Substitutions in a minibinder against a bacterial thioesterase domain

The target was a bacterial thioesterase domain-containing protein, possibly a single domain of it. The site comprised an exposed strand edge and the neighboring helices and loops.

Target sequence: MHVCTTRVRYAETDQGGVAYHANYLNWFEVGRTDMLRTLGHPYARIERDLDILLTVTEAHLSYRSPALYDELLRIETRITEMRKVRFRVAARIVRAEDEGLLCDGSVWLASVTRDGRPIPLPESLAGVLSAELQSEEGKTGTEAVVTG

Starting design, a 93-residue minibinder: SRRRVEVEFRNTSGGQLVRAEMEQEVPEPFEVEVENLGPARARVVIRPPDDRRPIIFEPPPPNSPDGFLPLSADDSLTVTVTVDGERETYTIR

Here is the predicted structure of the unmutated complex.
């Protein structure tokens, strides 16, 4: 499981200080791009050096409680499934102060060429994603993604 | 009244989907509005009565790294709003 933090910014909130729902997918992105960076694959280098794009094909979110301006959020990210062309990333957005779960969900990302054609994940990337997935599965049945 | 709300955004190219769900207080009468924000962009607003805070969903923009892949100028967005199993579908061009 990968962990990083972000703080809710004023521009991310309405007049009442409540974060817009659109921000949670952006926070999911922060988490997974930071995870990929620590695995040796900064996203810009994935695009440049592996000559692919990672594109979101599915996203599922469950909103539990709103994030408020200036709260510190913990973004928990993990790989849950892998296929030849795509992989699934689960995320949890947690208020650091009280451990409150604000949002959880998952994103499927597909490996595509620059013109949008699906291709297998490059071996170097697939190798680190697979190792991360196996590390999560070895942790005594961490509940892998439950649909719904 | 606590209600299950689900909002789904799907593009016409057939490959991309965003689904969001929540359970929260949505007393009647409430209104559902789907705002057209331009090509392949929409916002769902669910307004409970009085001064209660609306529920607002908006998908990622089409050209973001984590958003929908812009496949053509003719792409449109299908928006489905479901409240306690009652669903309505909208097409945004």
């Amino acid at each position: 499981m990968h962990v990083c933090t972000t703080r809710v910014r004023y521009a991310e909130t309405d007049q009442g200080g409540v974060a817009y729902h659109a921000n949670y997918l952006n926070w999911f992105e922060v988490g997974r791009t930071d995870m990929l960076r620590t695995l040796g694959h900064p996203y810009a280098r994935i695009e440049r050096d592996l000559d692919i794009l990672l594109t979101v094909t599915e996203a599922h979110l469950s909103y539990r409680s709103p994030a408020l301006y200036d709260e510190l959020l913990r973004i928990e990210t993990r790989i849950t499934e892998m296929r030849k062309v795509r992989f699934r990333v689960a995320a949890r957005i947690v208020r650091a102060e009280d451990e409150g779960l604000l949002c959880d969900g998952s994103v499927w990302l597909a490996s595509v060429t620059r013109d949008g054609r699906p291709i297998p994940l490059p071996e170097s990337l697939a190798g680190v994603l697979s190792a991360e997935l196996q590390s999560e599965e070895g942790k005594t049945g961490t509940e892998a993604v439950v649909t719904g | 009244s606590r209600r299950r709300v689900e909002v789904e955004f799907r593009n016409t190219s057939g490959g991309q989907l965003v689904r969001a769900e929540m359970e929260q207080e949505v007393p009647e009468p409430f209104e559902v509005e789907v705002e057209n924000l331009g090509p392949a962009r929409a916002r769902v607003v669910i307004r409970p009565p009085d001064d209660r805070r609306p529920i607002i969903f908006e998908p990622p923009p089409p050209n973001s790294p984590d958003g929908f892949l812009p496949l053509s100028a003719d792409d449109s967005l299908t928006v489905t709003v479901t409240v306690d199993g009652e669903r309505e579908t909208y097409t945004i061009r």

All structures and binding changes described here were computed, not measured.

At the start, the binder's second strand paired with the target's edge, with L17, R19 and E21 making backbone hydrogen bonds to target T57, A59, L61 and Y63. Binder M22 and F57 rested against target H21 and Y63. From the binder's loops, R53 formed a salt bridge with target D14, P60 met target L25, and D66 lay by target E29 and R32. Each round made substitutions in the binder, working from the best design so far.

Round 1 tried E21P and G67F, and predicted affinity fell sharply. No reliable pose emerged. Proline lacks the amide hydrogen used in strand pairing, so it probably disrupted the bonding to target L61 and Y63, though a bulky ring replacing the loop glycine could also have contributed.

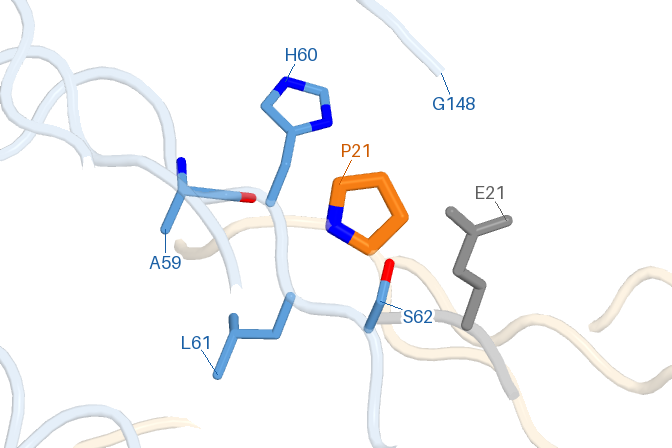
E21P laid onto the earlier pose near target H60, L61 and S62, with the old side chain gray, the new one orange and target residues blue. Dashes in these pictures mark polar contacts in a single prediction; only those that persist from model to model count as bonds in the text.

In round 2, G14T and D66N raised predicted affinity, and both were kept. Binder loop position 14 had no lasting target contact either way. D66 had formed a salt bridge with target R32 while sitting close to the negatively charged target E29. Asparagine gave up the bridge and hydrogen bonded to E29, so relief of charge repulsion was a plausible reason for the gain.

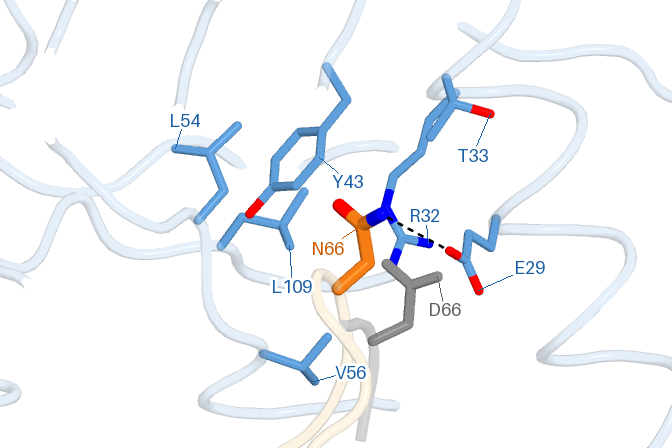
D66N with target E29, R32 and Y43.

Round 3 paired I56V with F68I, which was expected to hurt badly. In the binder's fifth strand, position 56 lost its backbone hydrogen bond to target H21. Loop residue I68 touched target V56, as phenylalanine had, and also L25. These modest changes did not explain so large a fall.

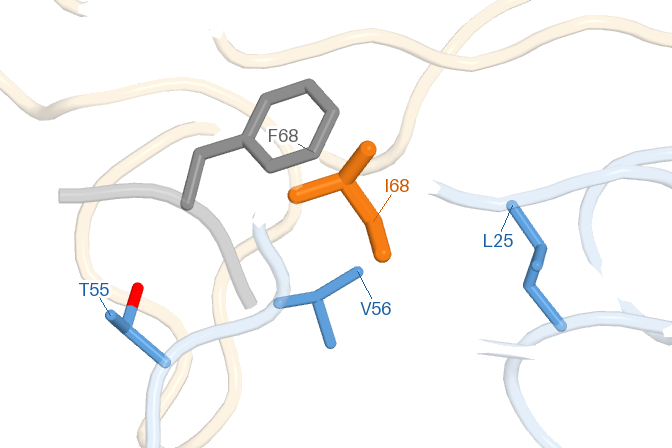
F68I with target L25, T55 and V56.

Round 4 combined I56V with S76T, leaving predicted affinity about level, and neither was kept. Binder V56 again only grazed target H21, while loop position 76 stayed off the interface. Valine thus seemed tolerable, which cast suspicion on the loss of the F68 ring in round 3.

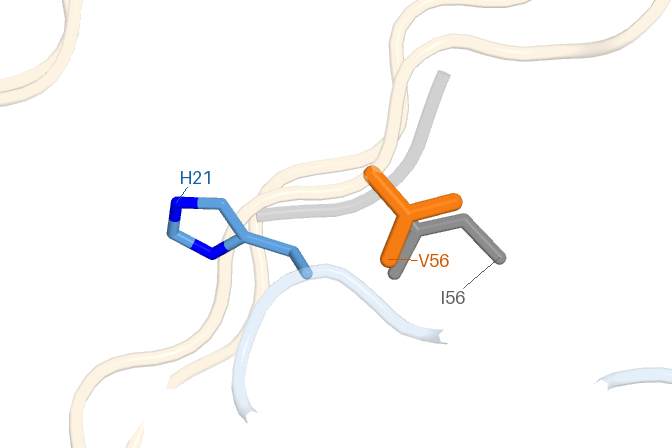
I56V beside target H21.

With I56V and L69Q in round 5, predicted affinity was essentially unchanged. Binder V56 held the bond to target H21, and loop residue Q69 settled against target T55 with a backbone hydrogen bond. Binder N66 reached target Y43 but lost its bond to E29. Gains and losses may have cancelled, and the variant was set aside.

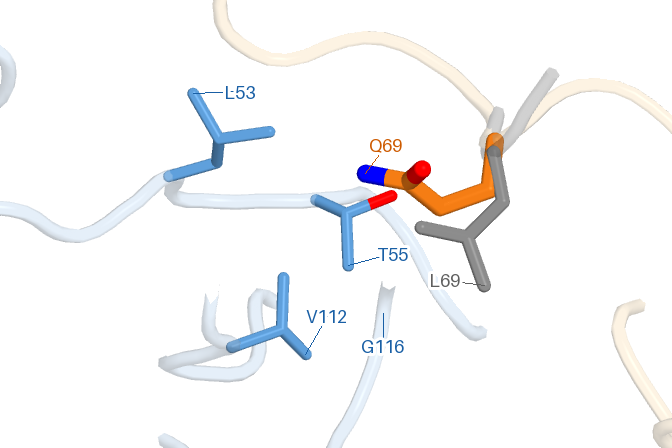
L69Q with target L53 and T55.

Round 6 introduced E21N and F57N, and predicted affinity dropped steeply. The binder could not be placed with confidence. E21 had hydrogen bonded to target S62, and F57 had leaned on target Y63. Asparagine is shorter than glutamate, cannot replace an aromatic surface and suits strands poorly, so either substitution could have been responsible.

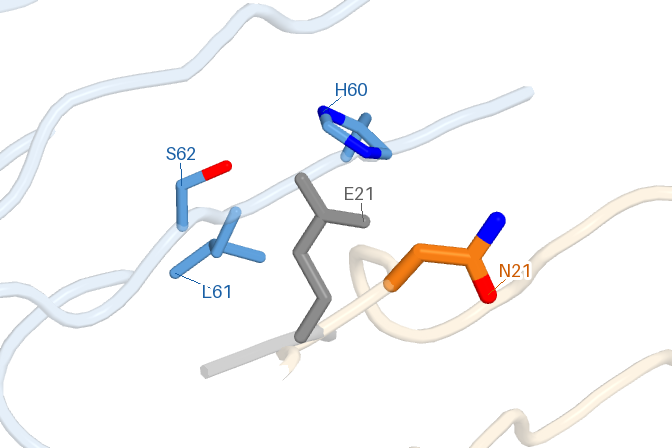
E21N laid onto the earlier pose near target H60, L61 and S62.

Round 7, I56V with E88R, made no appreciable difference to predicted affinity and was not carried forward. The backbone bond to target H21 persisted, and the charge reversal in the binder's seventh strand had no steady partner on the target.

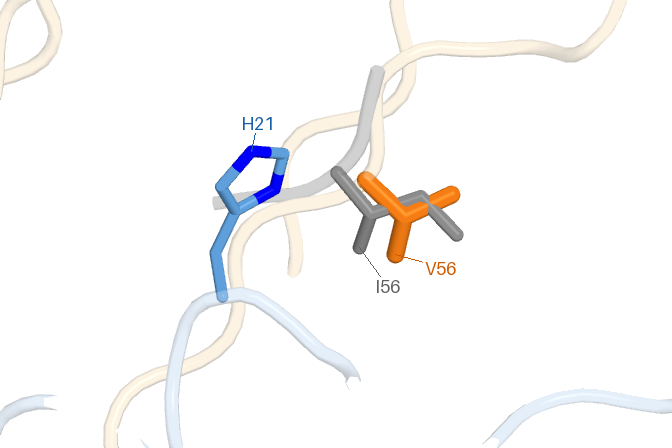
I56V and the neighboring target H21.

E23W and L69Q, in round 8, were expected to hurt greatly. The binder adopted a different pose. Its second-strand position 23, which had skimmed target Y63, now lay against target H60, and Q69 made no stable contact. Since L69Q had been tolerated in round 5, the large tryptophan was the likelier cause.

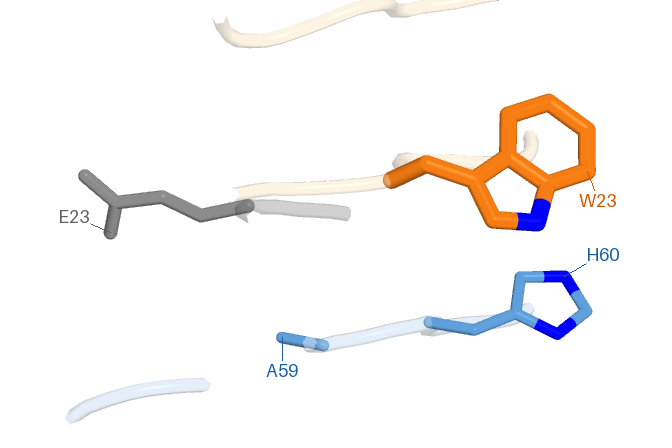
E23W near target A59 and H60, with the old binder laid onto the new pose.

Round 9 brought R19Y, E21K and P60N, with a large fall in predicted affinity. Binder K21 took over the backbone bonds that R19 had made to target A59 and L61, while Y19 moved to target A22 and L25. The strand had apparently slipped by two residues, and binder Q16 and L17 lost their hydrogen bonds to the target. N60 also lacked the proline's packing against target L25.

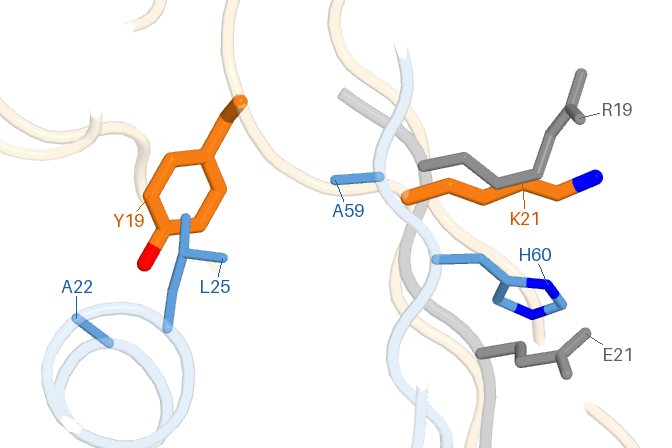
E21K and R19Y near target A22, L25, A59 and H60, with the old binder laid onto the new pose.

After R19Q and P60V in round 10, predicted affinity fell heavily, and no dependable pose was found. R19 had lain along target H60, and P60 against target L25. Losing that packing or the proline's stiffening of the loop may have mattered, but the effects could not be separated.

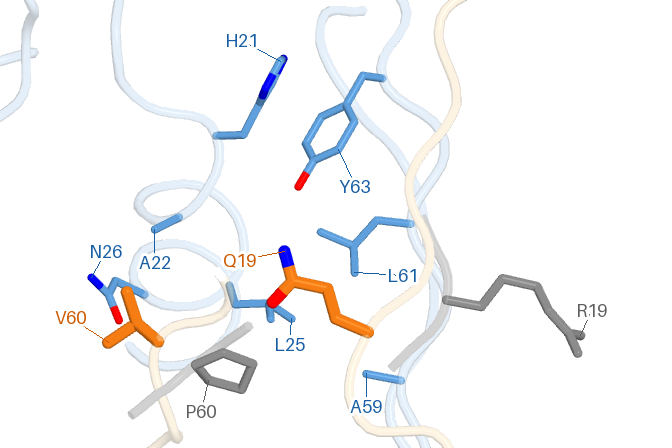
R19Q and P60V laid onto the earlier pose near target L25, A59 and L61.

Round 11 tested M22Y and N66W, which lowered predicted affinity. Tyrosine kept the methionine's contacts with target H21 and Y63. Tryptophan pressed against target E29 and R32 without the hydrogen bond to E29, perhaps a poor exchange on such a charged surface.

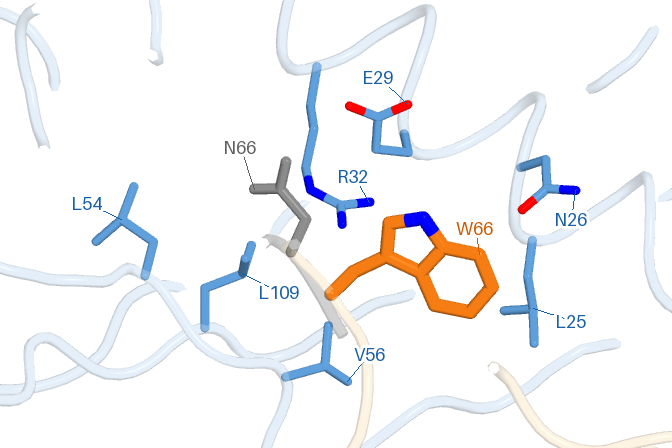
N66W with target E29, R32 and L54.

Round 12 made I56V, P65S and L71P, and predicted affinity rose. All three entered the best design so far. In the binder's loop, S65 kept the proline's contact with target Y43 and hydrogen bonded to target E29, as N66 lost its own bond there. P71 had no steady target contact but may have shaped the loop, since binder F68 and L69 gained packing against target L25 and L53, respectively. Given the earlier neutral results with I56V, the loop substitutions were the likelier source of the gain.

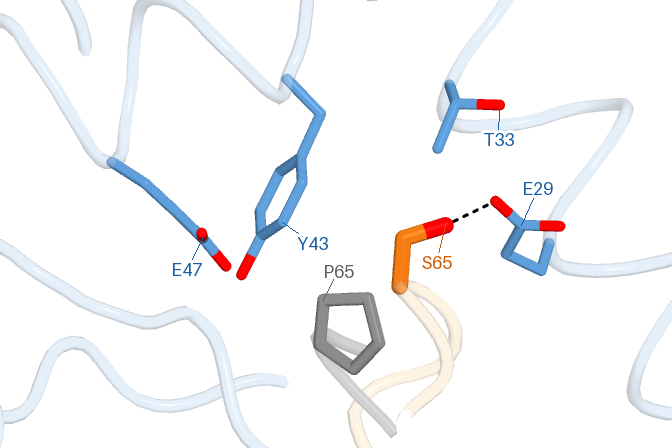
P65S with target E29, T33, Y43 and E47.

In round 13, R10H and P61E were expected to help, and both were retained. Neither position, one in the binder's first strand and one in a loop, touched the target consistently before or after. The contacts offered no explanation.

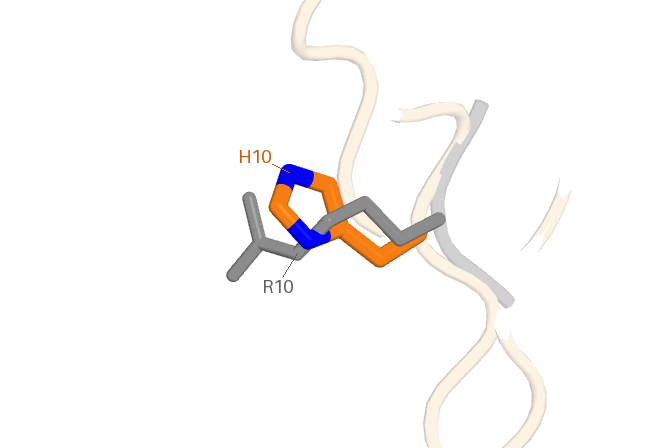
R10H, with no target residue close enough to be drawn.

Round 14 tried R53H, V56N and N66H, and predicted affinity fell. H53 lost the salt bridge to target D14 and the packing against V18, while N56 kept the backbone bond to target H21. H66 added contacts with target R32, Y43 and L54, but binder S64 and S65 lost theirs with Y43. Either the missing salt bridge or the disturbed loop could have outweighed the additions.

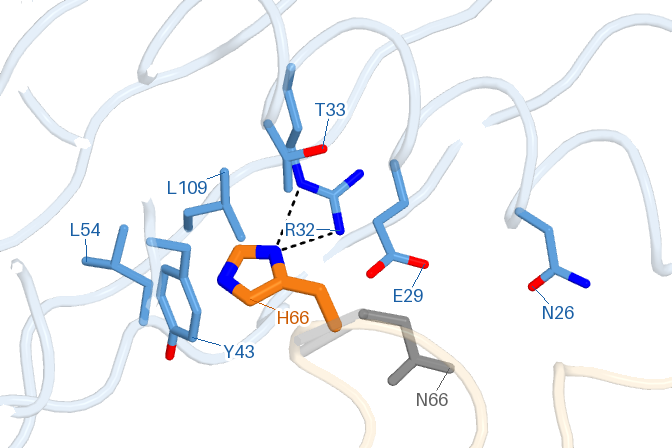
N66H with target E29, R32, Y43 and L54.

Q16Y, V56Y and F57V, in round 15, were expected to hurt. Y16 lost the glutamine's hydrogen bond to the backbone of target V56, and the smaller V57 no longer reached target Y63. Binder Y56 still bonded to target H21 through its backbone, making the other two substitutions the more plausible causes.

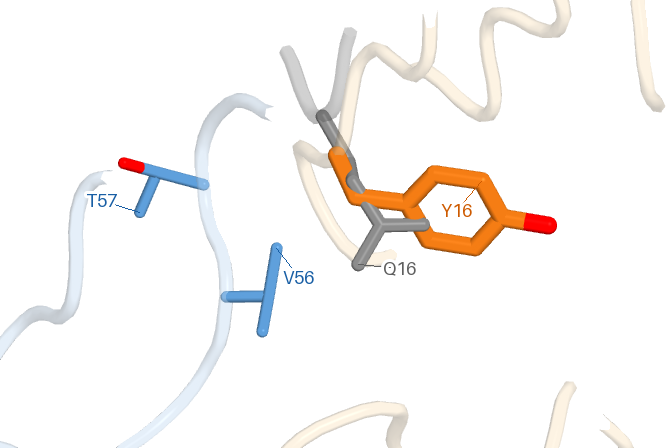
Q16Y with target V56 and T57.

Round 16 combined E21P, S65D and N66L, and predicted affinity fell a long way, leaving no trustworthy pose. Proline again probably interrupted the strand pairing. In the earlier pose, aspartate would also have put a negative charge by target E29, and leucine a nonpolar group by target E29 and R32.

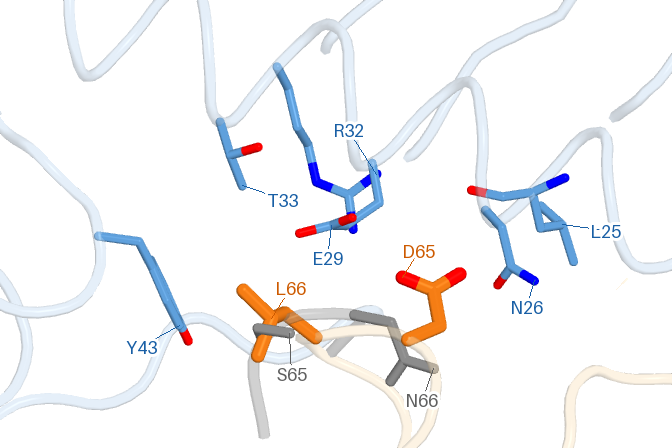
N66L and S65D laid onto the earlier pose near target E29, R32 and Y43.

The best design overall came from round 13. It carried R10H, G14T, I56V, P61E, P65S, D66N and L71P, and had a confidently modelled interface and a predicted affinity far above the start.

Final sequence: SRRRVEVEFHNTSTGQLVRAEMEQEVPEPFEVEVENLGPARARVVIRPPDDRRPIVFEPPEPNSSNGFLPPSADDSLTVTVTVDGERETYTIR

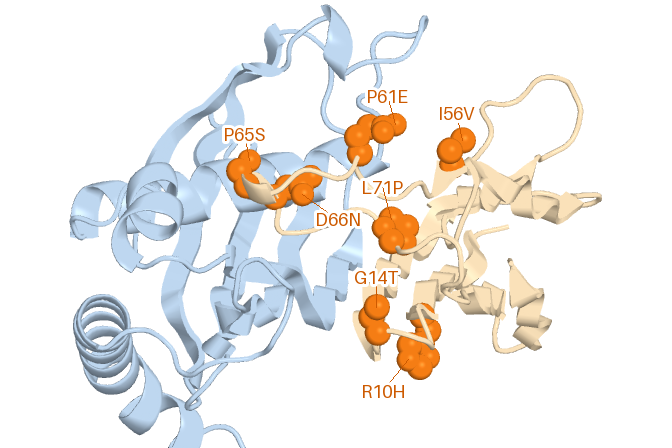
The final complex, with the target pale blue, the binder pale orange and side chains that differ from the start as orange spheres.

For this target, the predictions favored a binder strand paired in register with target T57 to Y63 through L17, R19 and E21, with Q16 supplying a polar side chain to the backbone of target V56. Beside it they favored nonpolar packing: binder M22 and an aromatic F57 on target Y63, P60 on target L25, and an aromatic F68 on target L25 and V56. Small, neutral, polar residues at binder positions 65 and 66 suited the surface around target E29, R32 and Y43, and a positive R53 complemented target D14. Binder position 56 bonded through its backbone and accepted isoleucine or valine.

Because substitutions were always made together, these individual preferences remained inferences. The predictions argued against proline in the pairing strand, tryptophan at position 23, acidic or bulky side chains facing target E29, and removing the rings at binder positions 57 and 68.